Substitutions in a nanobody modelled against the toxin RelE

The nanobody covered a surface of the Methanobrevibacter addiction module toxin RelE made of several strands and their neighbouring helices and loops, where hydrophobic side chains lay among lysines, arginines and a few acids. All structures and binding outcomes here are predictions, with no experimental measurements behind them.

Target sequence: MKKYKIQIIRKYKNYLDDLKKSNLSLQNQLCDKIKEIQKNPYKSKFKTIKNTDGCRRARSGDYRIIYFVERETIFITKIDLRKNIYKSNSNVKNFNNNIT

Starting binder sequence: EVQLVESGGGVVQPGGSLRLSCAASGFTISDYNMYWYRQAAGIERELIASITVIDIIDYVDSVKGRFTISRDNSENTMYLQMNSLRAEDTGLYYCAKENIGLGDEIPRGGRVTPVWGQGTLVTVSS

In silico complex, binder last:
Amino acid sequence: MKKYKIQIIRKYKNYLDDLKKSNLSLQNQLCDKIKEIQKNPYKSKFKTIKNTDGCRRARSGDYRIIYFVERETIFITKIDLRKNIYKSNSNVKNFNNNIT
Amino acid sequence: EVQLVESGGGVVQPGGSLRLSCAASGFTISDYNMYWYRQAAGIERELIASITVIDIIDYVDSVKGRFTISRDNSENTMYLQMNSLRAEDTGLYYCAKENIGLGDEIPRGGRVTPVWGQGTLVTVSS
Repeated sequence: MKKYKIQIIRKYKNYLDDLKKSNLSLQNQLCDKIKEIQKNPYKSKFKTIKNTDGCRRARSGDYRIIYFVERETIFITKIDLRKNIYKSNSNVKNFNNNIT
Repeated sequence: EVQLVESGGGVVQPGGSLRLSCAASGFTISDYNMYWYRQAAGIERELIASITVIDIIDYVDSVKGRFTISRDNSENTMYLQMNSLRAEDTGLYYCAKENIGLGDEIPRGGRVTPVWGQGTLVTVSS
């Protein structure tokens, strides 16, 4: 069994957990997209984001999932509405420090 | 201190069922990717099931459809329900915790080694 590991910033794990109760349909939609990323994070439809040290984006309806891949691990750094994602990409560089 | 204690192993006939438990202490089980491994005599330890921090589940083909991984965050415990057991399922079963959890540092260099339990023995024999 060879599979990319999943890691996620605590804020967005909490968001997905809250969606289980408040909007299960959206939670399923986002998790299905994460499963698709896990199968092949390098698909051409998952575009790289310039000036982010190799972050990629995947679309799920009106949402974007931002992630990068390092040593067989997919790090999900942001799940947000499309209009706000570009401001938050700088936080990817500080993932392990968790600084505002 | 981090501890994983497997239980629920035993002797069962082919076609039977067992439910393994992995009780976790010293950490919150939902913050980590969790794994089940097994080791038969003379064979390398095999990853057989995984559950991610966002509850994405995967199995090795040989157990898919027969085994079910789950976790109960209120009990801080992971389970492996094993159905339709076969002689080749005989072995020592381990649960494992991913070393990196939510919001932890991105590791640099080599692979991160999981933390292991002591194992619980499953014997499938007629």

Numbering runs sequentially along each chain, not by an antibody scheme. Of the binder's three variable loops, CDR1 initially reached target Ile6 and Arg10, while CDR2 lay against Ile6, Ile8, Leu16 and Ile34. CDR3 spanned the target from Lys5 to Lys13 and crossed to Phe68 and Phe75. Each variant was made from, and compared with, the running best.

The Gly103 to Leu variant of the binder lost predicted affinity. This CDR3 glycine had only grazed target Ile8, and with leucine the complex could not be modelled reliably, so the contacts did not explain the loss. The starting design remained the running best.

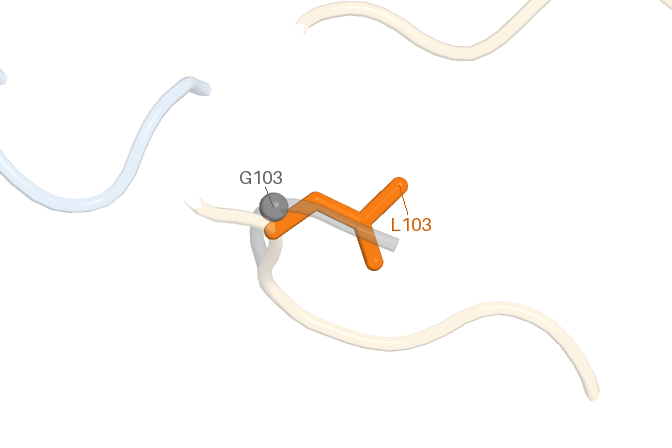
Binder Gly103 to Leu, with no target residue near enough to draw; close-ups show old side chains in gray, new ones in orange and target residues in blue. Only one of the repeated predictions is pictured each time, with dashes for its possible hydrogen bonds; only those that persist from model to model count as bonds in the text.

The predicted affinity of the Ile54 to Val variant came out about even with the running best. In CDR2, isoleucine had touched target Ile6, Ile8, Leu16 and Ile34, whereas the shorter valine reached only Ile8 and Leu16. Binder Val53 perhaps compensated, gaining contact with target Ile6 and a backbone hydrogen bond to Lys13. Ile54 was retained.

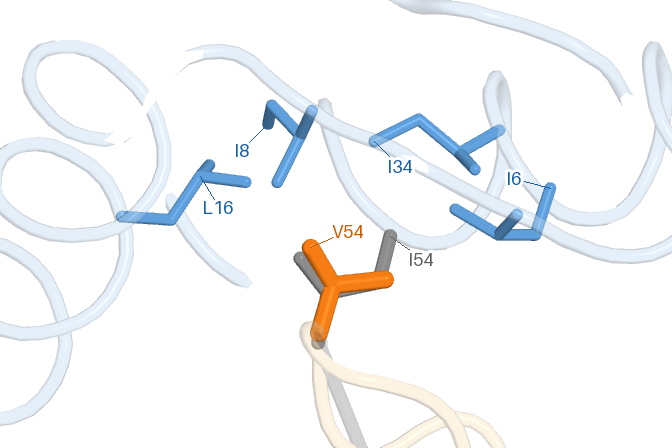
Binder Ile54 to Val, with target Ile6, Ile8, Leu16 and Ile34.

For the variant combining Asp31 to Ile with Pro107 to Ala, the interface was predicted to bind far worse. Asp31 in CDR1 had formed a salt bridge with target Arg10, while Pro107 in CDR3 had only brushed target Phe75. No dependable complex emerged. Losing the charge pair was a plausible cause, but neither substitution was tested alone.

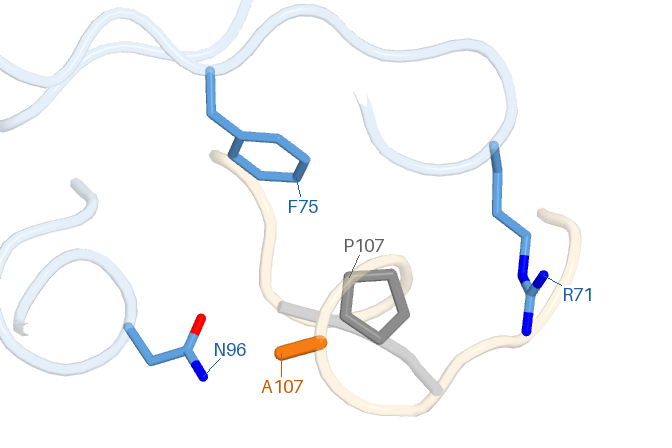
Binder Pro107 to Ala, with target Arg71, Phe75 and Asn96.

The Glu98 to Asp variant's computed affinity for the target increased greatly, making it the running best. At this CDR3 position, both acids lay against target Lys5 and formed a salt bridge with it. Elsewhere, binder Val112 gained contact with target Lys5 and Thr73, and binder Arg111 drew near target Arg71. Aspartate is one methylene shorter, which may have let the loop settle closer while keeping the charge pair.

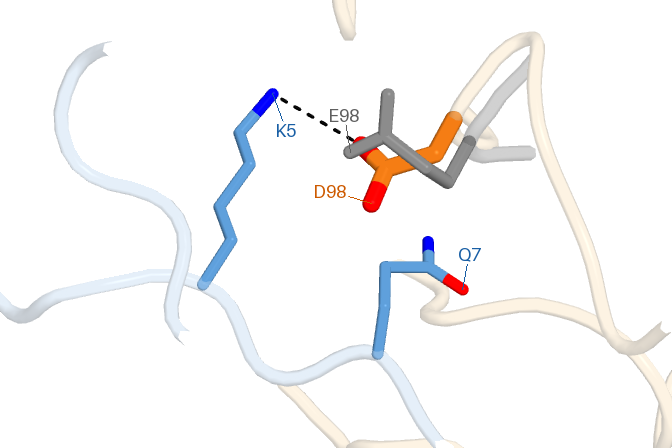
Binder Glu98 to Asp, with target Lys5 and Gln7.

The variant carrying Ile100 to Leu and Gly101 to Tyr lost a great deal of predicted affinity. In CDR3, a backbone hydrogen bond from Ile100 to target Gln7 gave way to simple packing, and the tyrosine hardly met Gln7, like the glycine before it. Binder Val112 also left target Thr73. The pair may have shifted the loop, though their shares could not be separated.

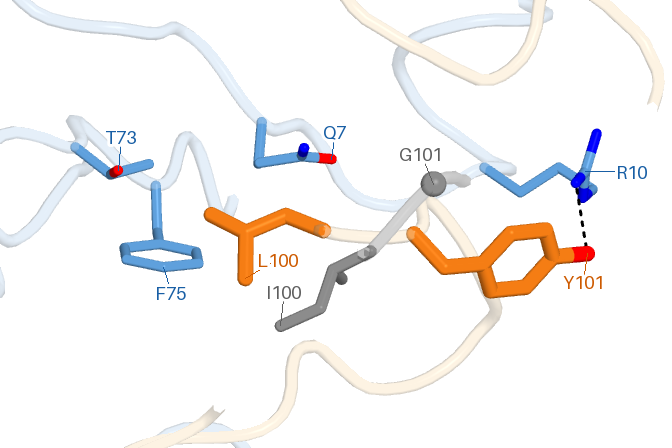
Binder Ile100 to Leu and Gly101 to Tyr, with target Gln7, Arg10, Thr73 and Phe75.

With Gly101 to Arg and Leu102 to Phe, modelled affinity came out far behind the running best. Leu102 in CDR3 had rested against target Ile8, Arg10 and Lys13, its backbone hydrogen-bonded to Arg10. The variant could not be placed with confidence. A rigid ring might crowd that site, or the added arginine might be unwelcome near such basic residues.

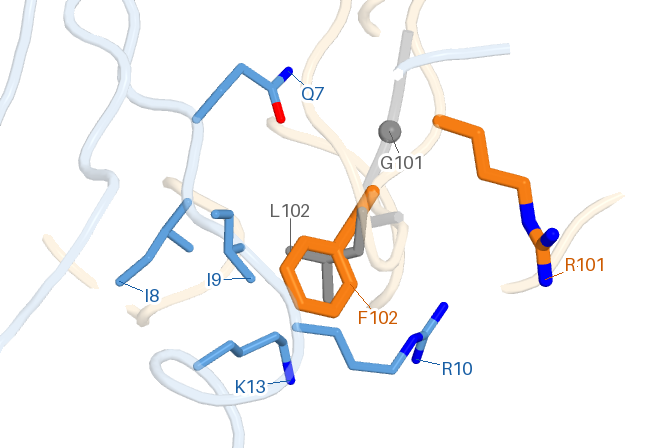
Binder Gly101 to Arg and Leu102 to Phe, with target Gln7, Ile8, Ile9, Arg10 and Lys13.

For the Arg111 to Thr variant, the interface was predicted to bind about as before. This CDR3 arginine had leaned on the similarly charged target Arg71, whereas threonine made no lasting contact. Any relief from repulsion may have been offset as binder residues 102 and 103 lost their backbone hydrogen bonds to target Arg10. Arg111 stayed.

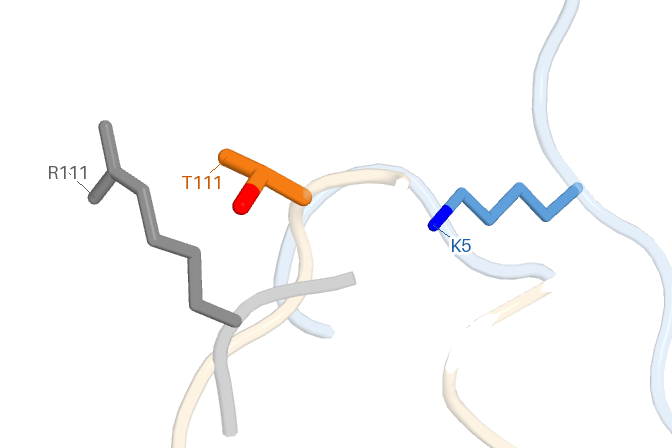
Binder Arg111 to Thr, with target Lys5 and the old binder laid onto the new pose.

The Leu102 to Tyr variant's expected affinity decreased sharply. No trustworthy arrangement replaced the one in which leucine had met target Ile8, Arg10 and Lys13. Here an aromatic residue was introduced alone, and the result suggested that its ring was too bulky for the site.

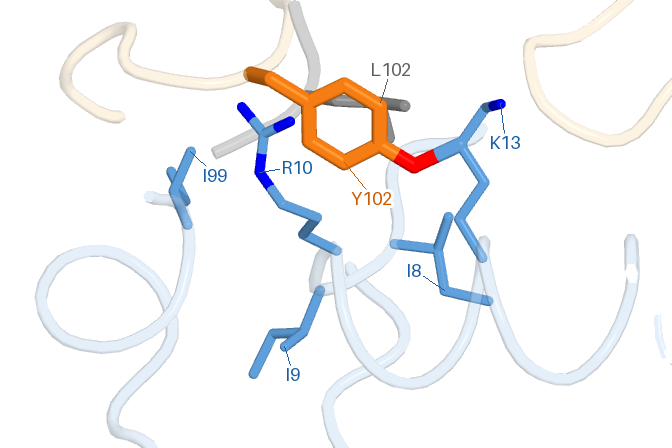
Binder Leu102 to Tyr, with target Ile8, Ile9, Arg10, Lys13 and Ile99.

The Gly110 to Ile variant gained predicted affinity and became the running best, keeping Asp98. This CDR3 glycine had skimmed target Glu70 and Arg71, and isoleucine made similarly faint contact with Arg71 and Ile99. The contacts did not explain the gain, although a branched residue could have restrained a flexible loop.

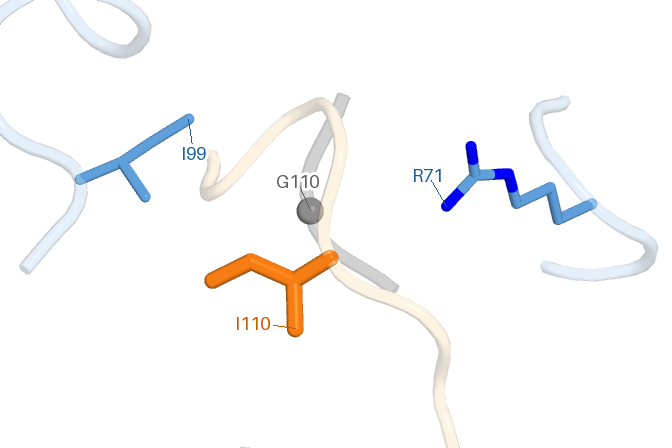
Binder Gly110 to Ile, with target Arg71 and Ile99.

The computed affinity of the variant with Tyr59 to Ile and Arg111 to Tyr came out far behind. Tyr59 in CDR2 had lightly touched target Met1, as Arg111 had target Arg71, and neither replacement held a contact. Binder Arg108 also lost its packing against target Glu70. Such small direct changes hinted at an indirect effect, which could not be assigned to either substitution.

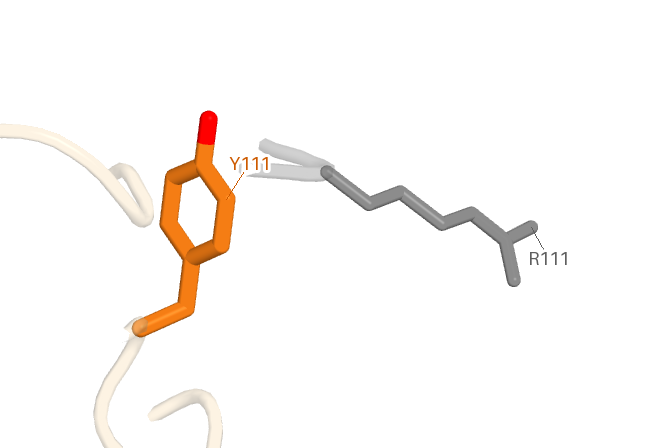
Binder Arg111 to Tyr, with the old binder laid onto the new pose and no target residue near enough to draw.

With Pro107 to Ser and Arg108 to Pro, the interface was predicted to bind far worse. Position 107 had no persistent contact before or after. Arg108 in CDR3, however, had hydrogen-bonded to the backbone of target Asp53 and lain along Phe68, Glu70, Val92 and Phe95, while proline scarcely reached Glu70. Backbone bonds to target Arg10 vanished too. Losing arginine's reach seemed the likelier cause, though this pair did not isolate it.

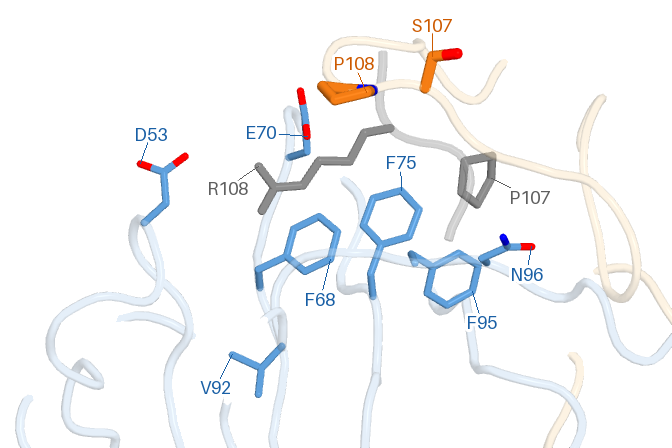
Binder Pro107 to Ser and Arg108 to Pro, with target residues including Asp53, Phe68, Glu70, Val92 and Phe95.

The Leu102 to Gly variant's modelled affinity was roughly maintained. Glycine gave up the packing against target Ile8, Arg10 and Lys13 but kept the backbone hydrogen bond to Arg10, and binder Val53 picked up contacts with Ile8 and Lys13. Removing bulk here was apparently easier to accommodate than adding it. The running best kept leucine.

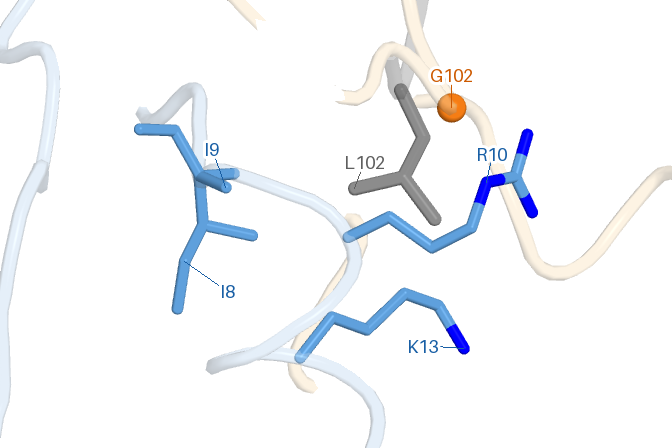
Binder Leu102 to Gly, with target Ile8, Ile9, Arg10 and Lys13.

The variant combining Asp55 to Asn with Gly103 to Leu gained predicted affinity, and both substitutions joined the running best. Asp55 in CDR2 had formed a salt bridge with target Lys20 but also sat near the like-charged Asp17; neutral asparagine engaged neither. Leu103 preserved glycine's bond to the backbone of target Arg10. Binder Asp58 traded its salt bridge with target Lys3 for a hydrogen bond to the Lys2 backbone, binder Arg108 bonded to the backbone of target Thr52, and binder Ile110 met target Phe75. Since Leu103 alone had fared worse in the starting design, either Asn55 or the intervening substitutions may have made the difference.

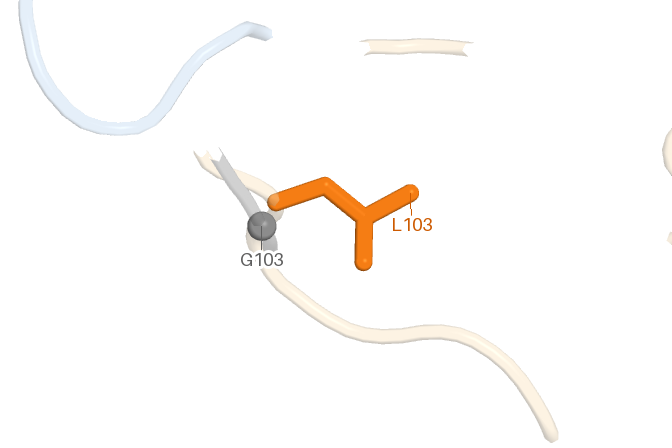
Binder Gly103 to Leu, with no target residue near enough to draw.

The predicted affinity of the Gly109 to Ala variant came out far behind the new running best. This CDR3 glycine had made a backbone hydrogen bond to target Glu70, and adding just a methyl group left no convincing complex. The loop may have needed a tight fit here, or backbone angles that only glycine adopts easily.

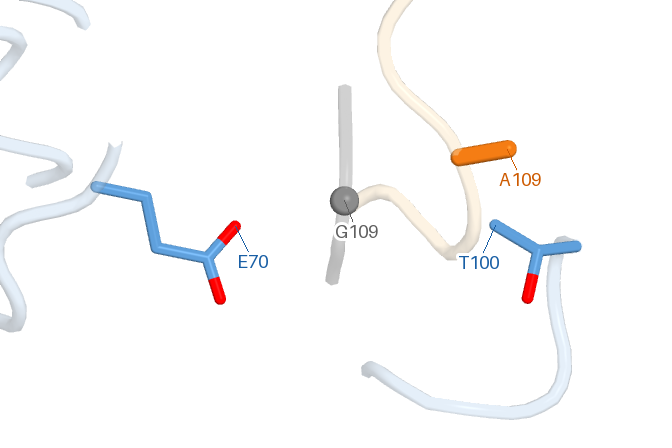
Binder Gly109 to Ala, laid onto the earlier design's pose, with target Glu70 and Thr100.

For the variant with Gly109 to Leu and Arg111 to Lys, the interface was expected to bind far worse. Gly109 had bonded to target Glu70 and Arg111 had sat near target Arg71, but the new complex was too uncertain to read. Lysine conserved the charge, and the alanine result made the loss of glycine the stronger suspect.

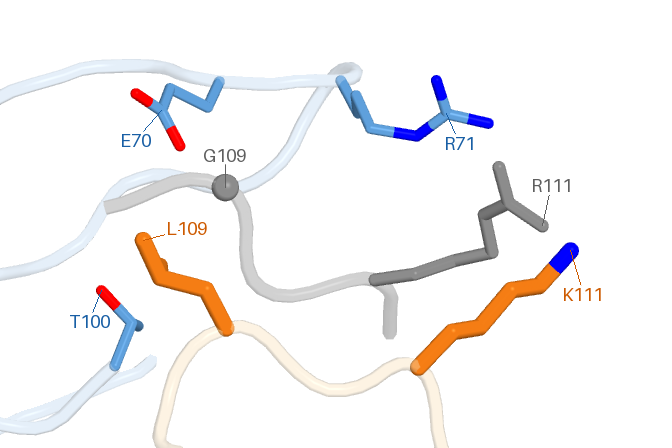
Binder Gly109 to Leu and Arg111 to Lys, laid onto the earlier design's pose, with target Glu70, Arg71 and Thr100.

The Tyr35 to Leu variant's computed affinity decreased steeply. This CDR1 tyrosine had only grazed target Lys5, and leucine made no stable contact. Farther away, target Arg10 lost its salt bridge with binder Asp31 and its hydrogen bond with Leu102. Binder Ile106 moved from target Phe75 to Thr77, while binder Leu103 gained contacts with target Ile8 and Phe75. The tyrosine may therefore have helped position the loops.

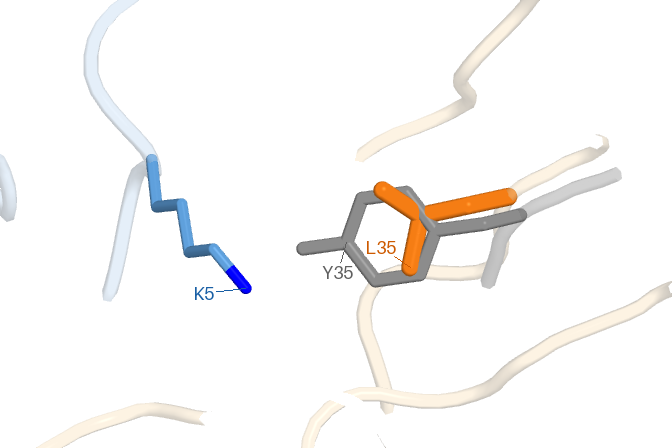
Binder Tyr35 to Leu, with target Lys5.

The Arg108 to Pro variant lost much of its predicted affinity. In the running best, arginine had formed salt bridges with target Asp53 and Glu70, bonded to the target backbone at Thr52 and Asp53, and rested on Phe68. Proline, which has neither charge nor hydrogen-bond donors and restricts the backbone, yielded no reliable placement. This time the loss came without any change at position 107.

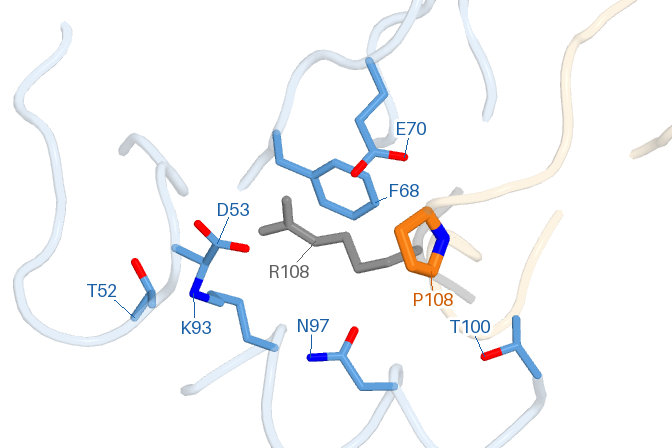
Binder Arg108 to Pro, laid onto the earlier design's pose, with target residues including Thr52, Asp53, Phe68 and Glu70.

The modelled affinity of the Arg111 to Glu variant came out far behind. Reversing the charge near target Arg71 produced only marginal contact and no salt bridge. Binder Arg108 lost its hydrogen bond to target Thr52 and its packing against Asp53, and binder Ile110 left target Phe75. Disturbing these neighbours probably outweighed any relief from repulsion.

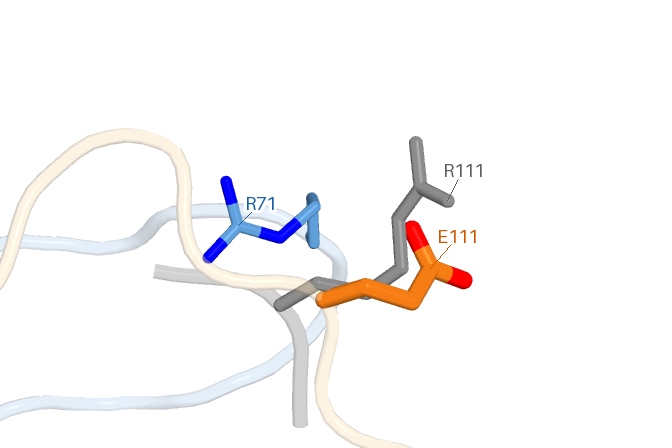
Binder Arg111 to Glu, with target Arg71.

With Ile54 to Leu and Leu102 to Asp, the interface was predicted to bind far worse. Ile54 had sat against target Ile8, Leu16 and Ile34, and Leu102 against target Ile8, Arg10 and Lys13. No credible complex remained. Both positions had tolerated smaller residues, so altered branching at 54 or a charge beside the hydrophobic Ile8 might have been responsible.

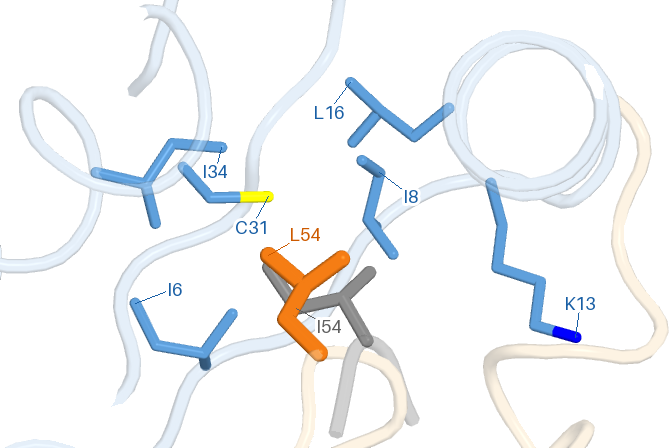
Binder Ile54 to Leu, with target Ile6, Ile8, Lys13, Leu16, Cys31 and Ile34.

The best design overall carried Asp55 to Asn, Glu98 to Asp, Gly103 to Leu and Gly110 to Ile. Its interface was modelled with confidence, and it was predicted to bind far better than the starting design.

Final binder sequence: EVQLVESGGGVVQPGGSLRLSCAASGFTISDYNMYWYRQAAGIERELIASITVINIIDYVDSVKGRFTISRDNSENTMYLQMNSLRAEDTGLYYCAKDNIGLLDEIPRGIRVTPVWGQGTLVTVSS

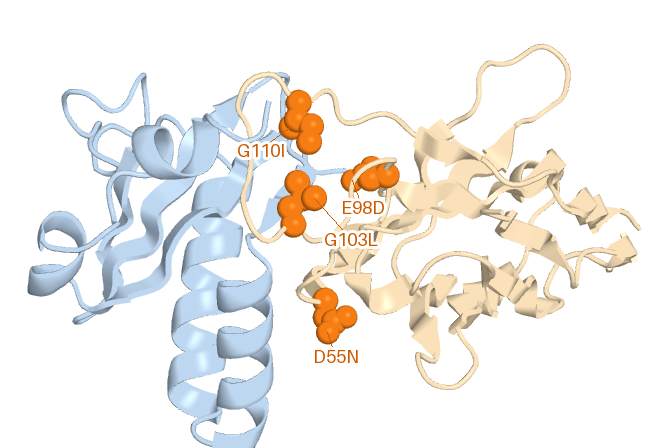
The whole final complex, with the target in pale blue, the binder in pale orange and side chains that differ from the start as orange spheres.

Against this target, the predictions favored hydrophobic packing flanked by well-placed charges. Branched hydrophobic side chains suited binder positions 54 and 56, around target Ile34, and positions 106 and 110, at target Phe75. Among the charges, binder Asp31 paired with target Arg10, aspartate was much preferred to glutamate at binder position 98 opposite target Lys5, and binder Arg108 reached target Asp53 and Glu70. Backbone hydrogen bonds from binder positions 102, 103 and 109 also held CDR3 to the target, and Asn55 and Leu103 were supported only as a pair.

The predictions also favored keeping binder Gly109 and Tyr35, and avoiding an aromatic ring at 102, proline at 108 and glutamate at 111. Smaller side chains were tolerated at 54, 102 and 111, but sparse contact with the target did not by itself make a position safe to change.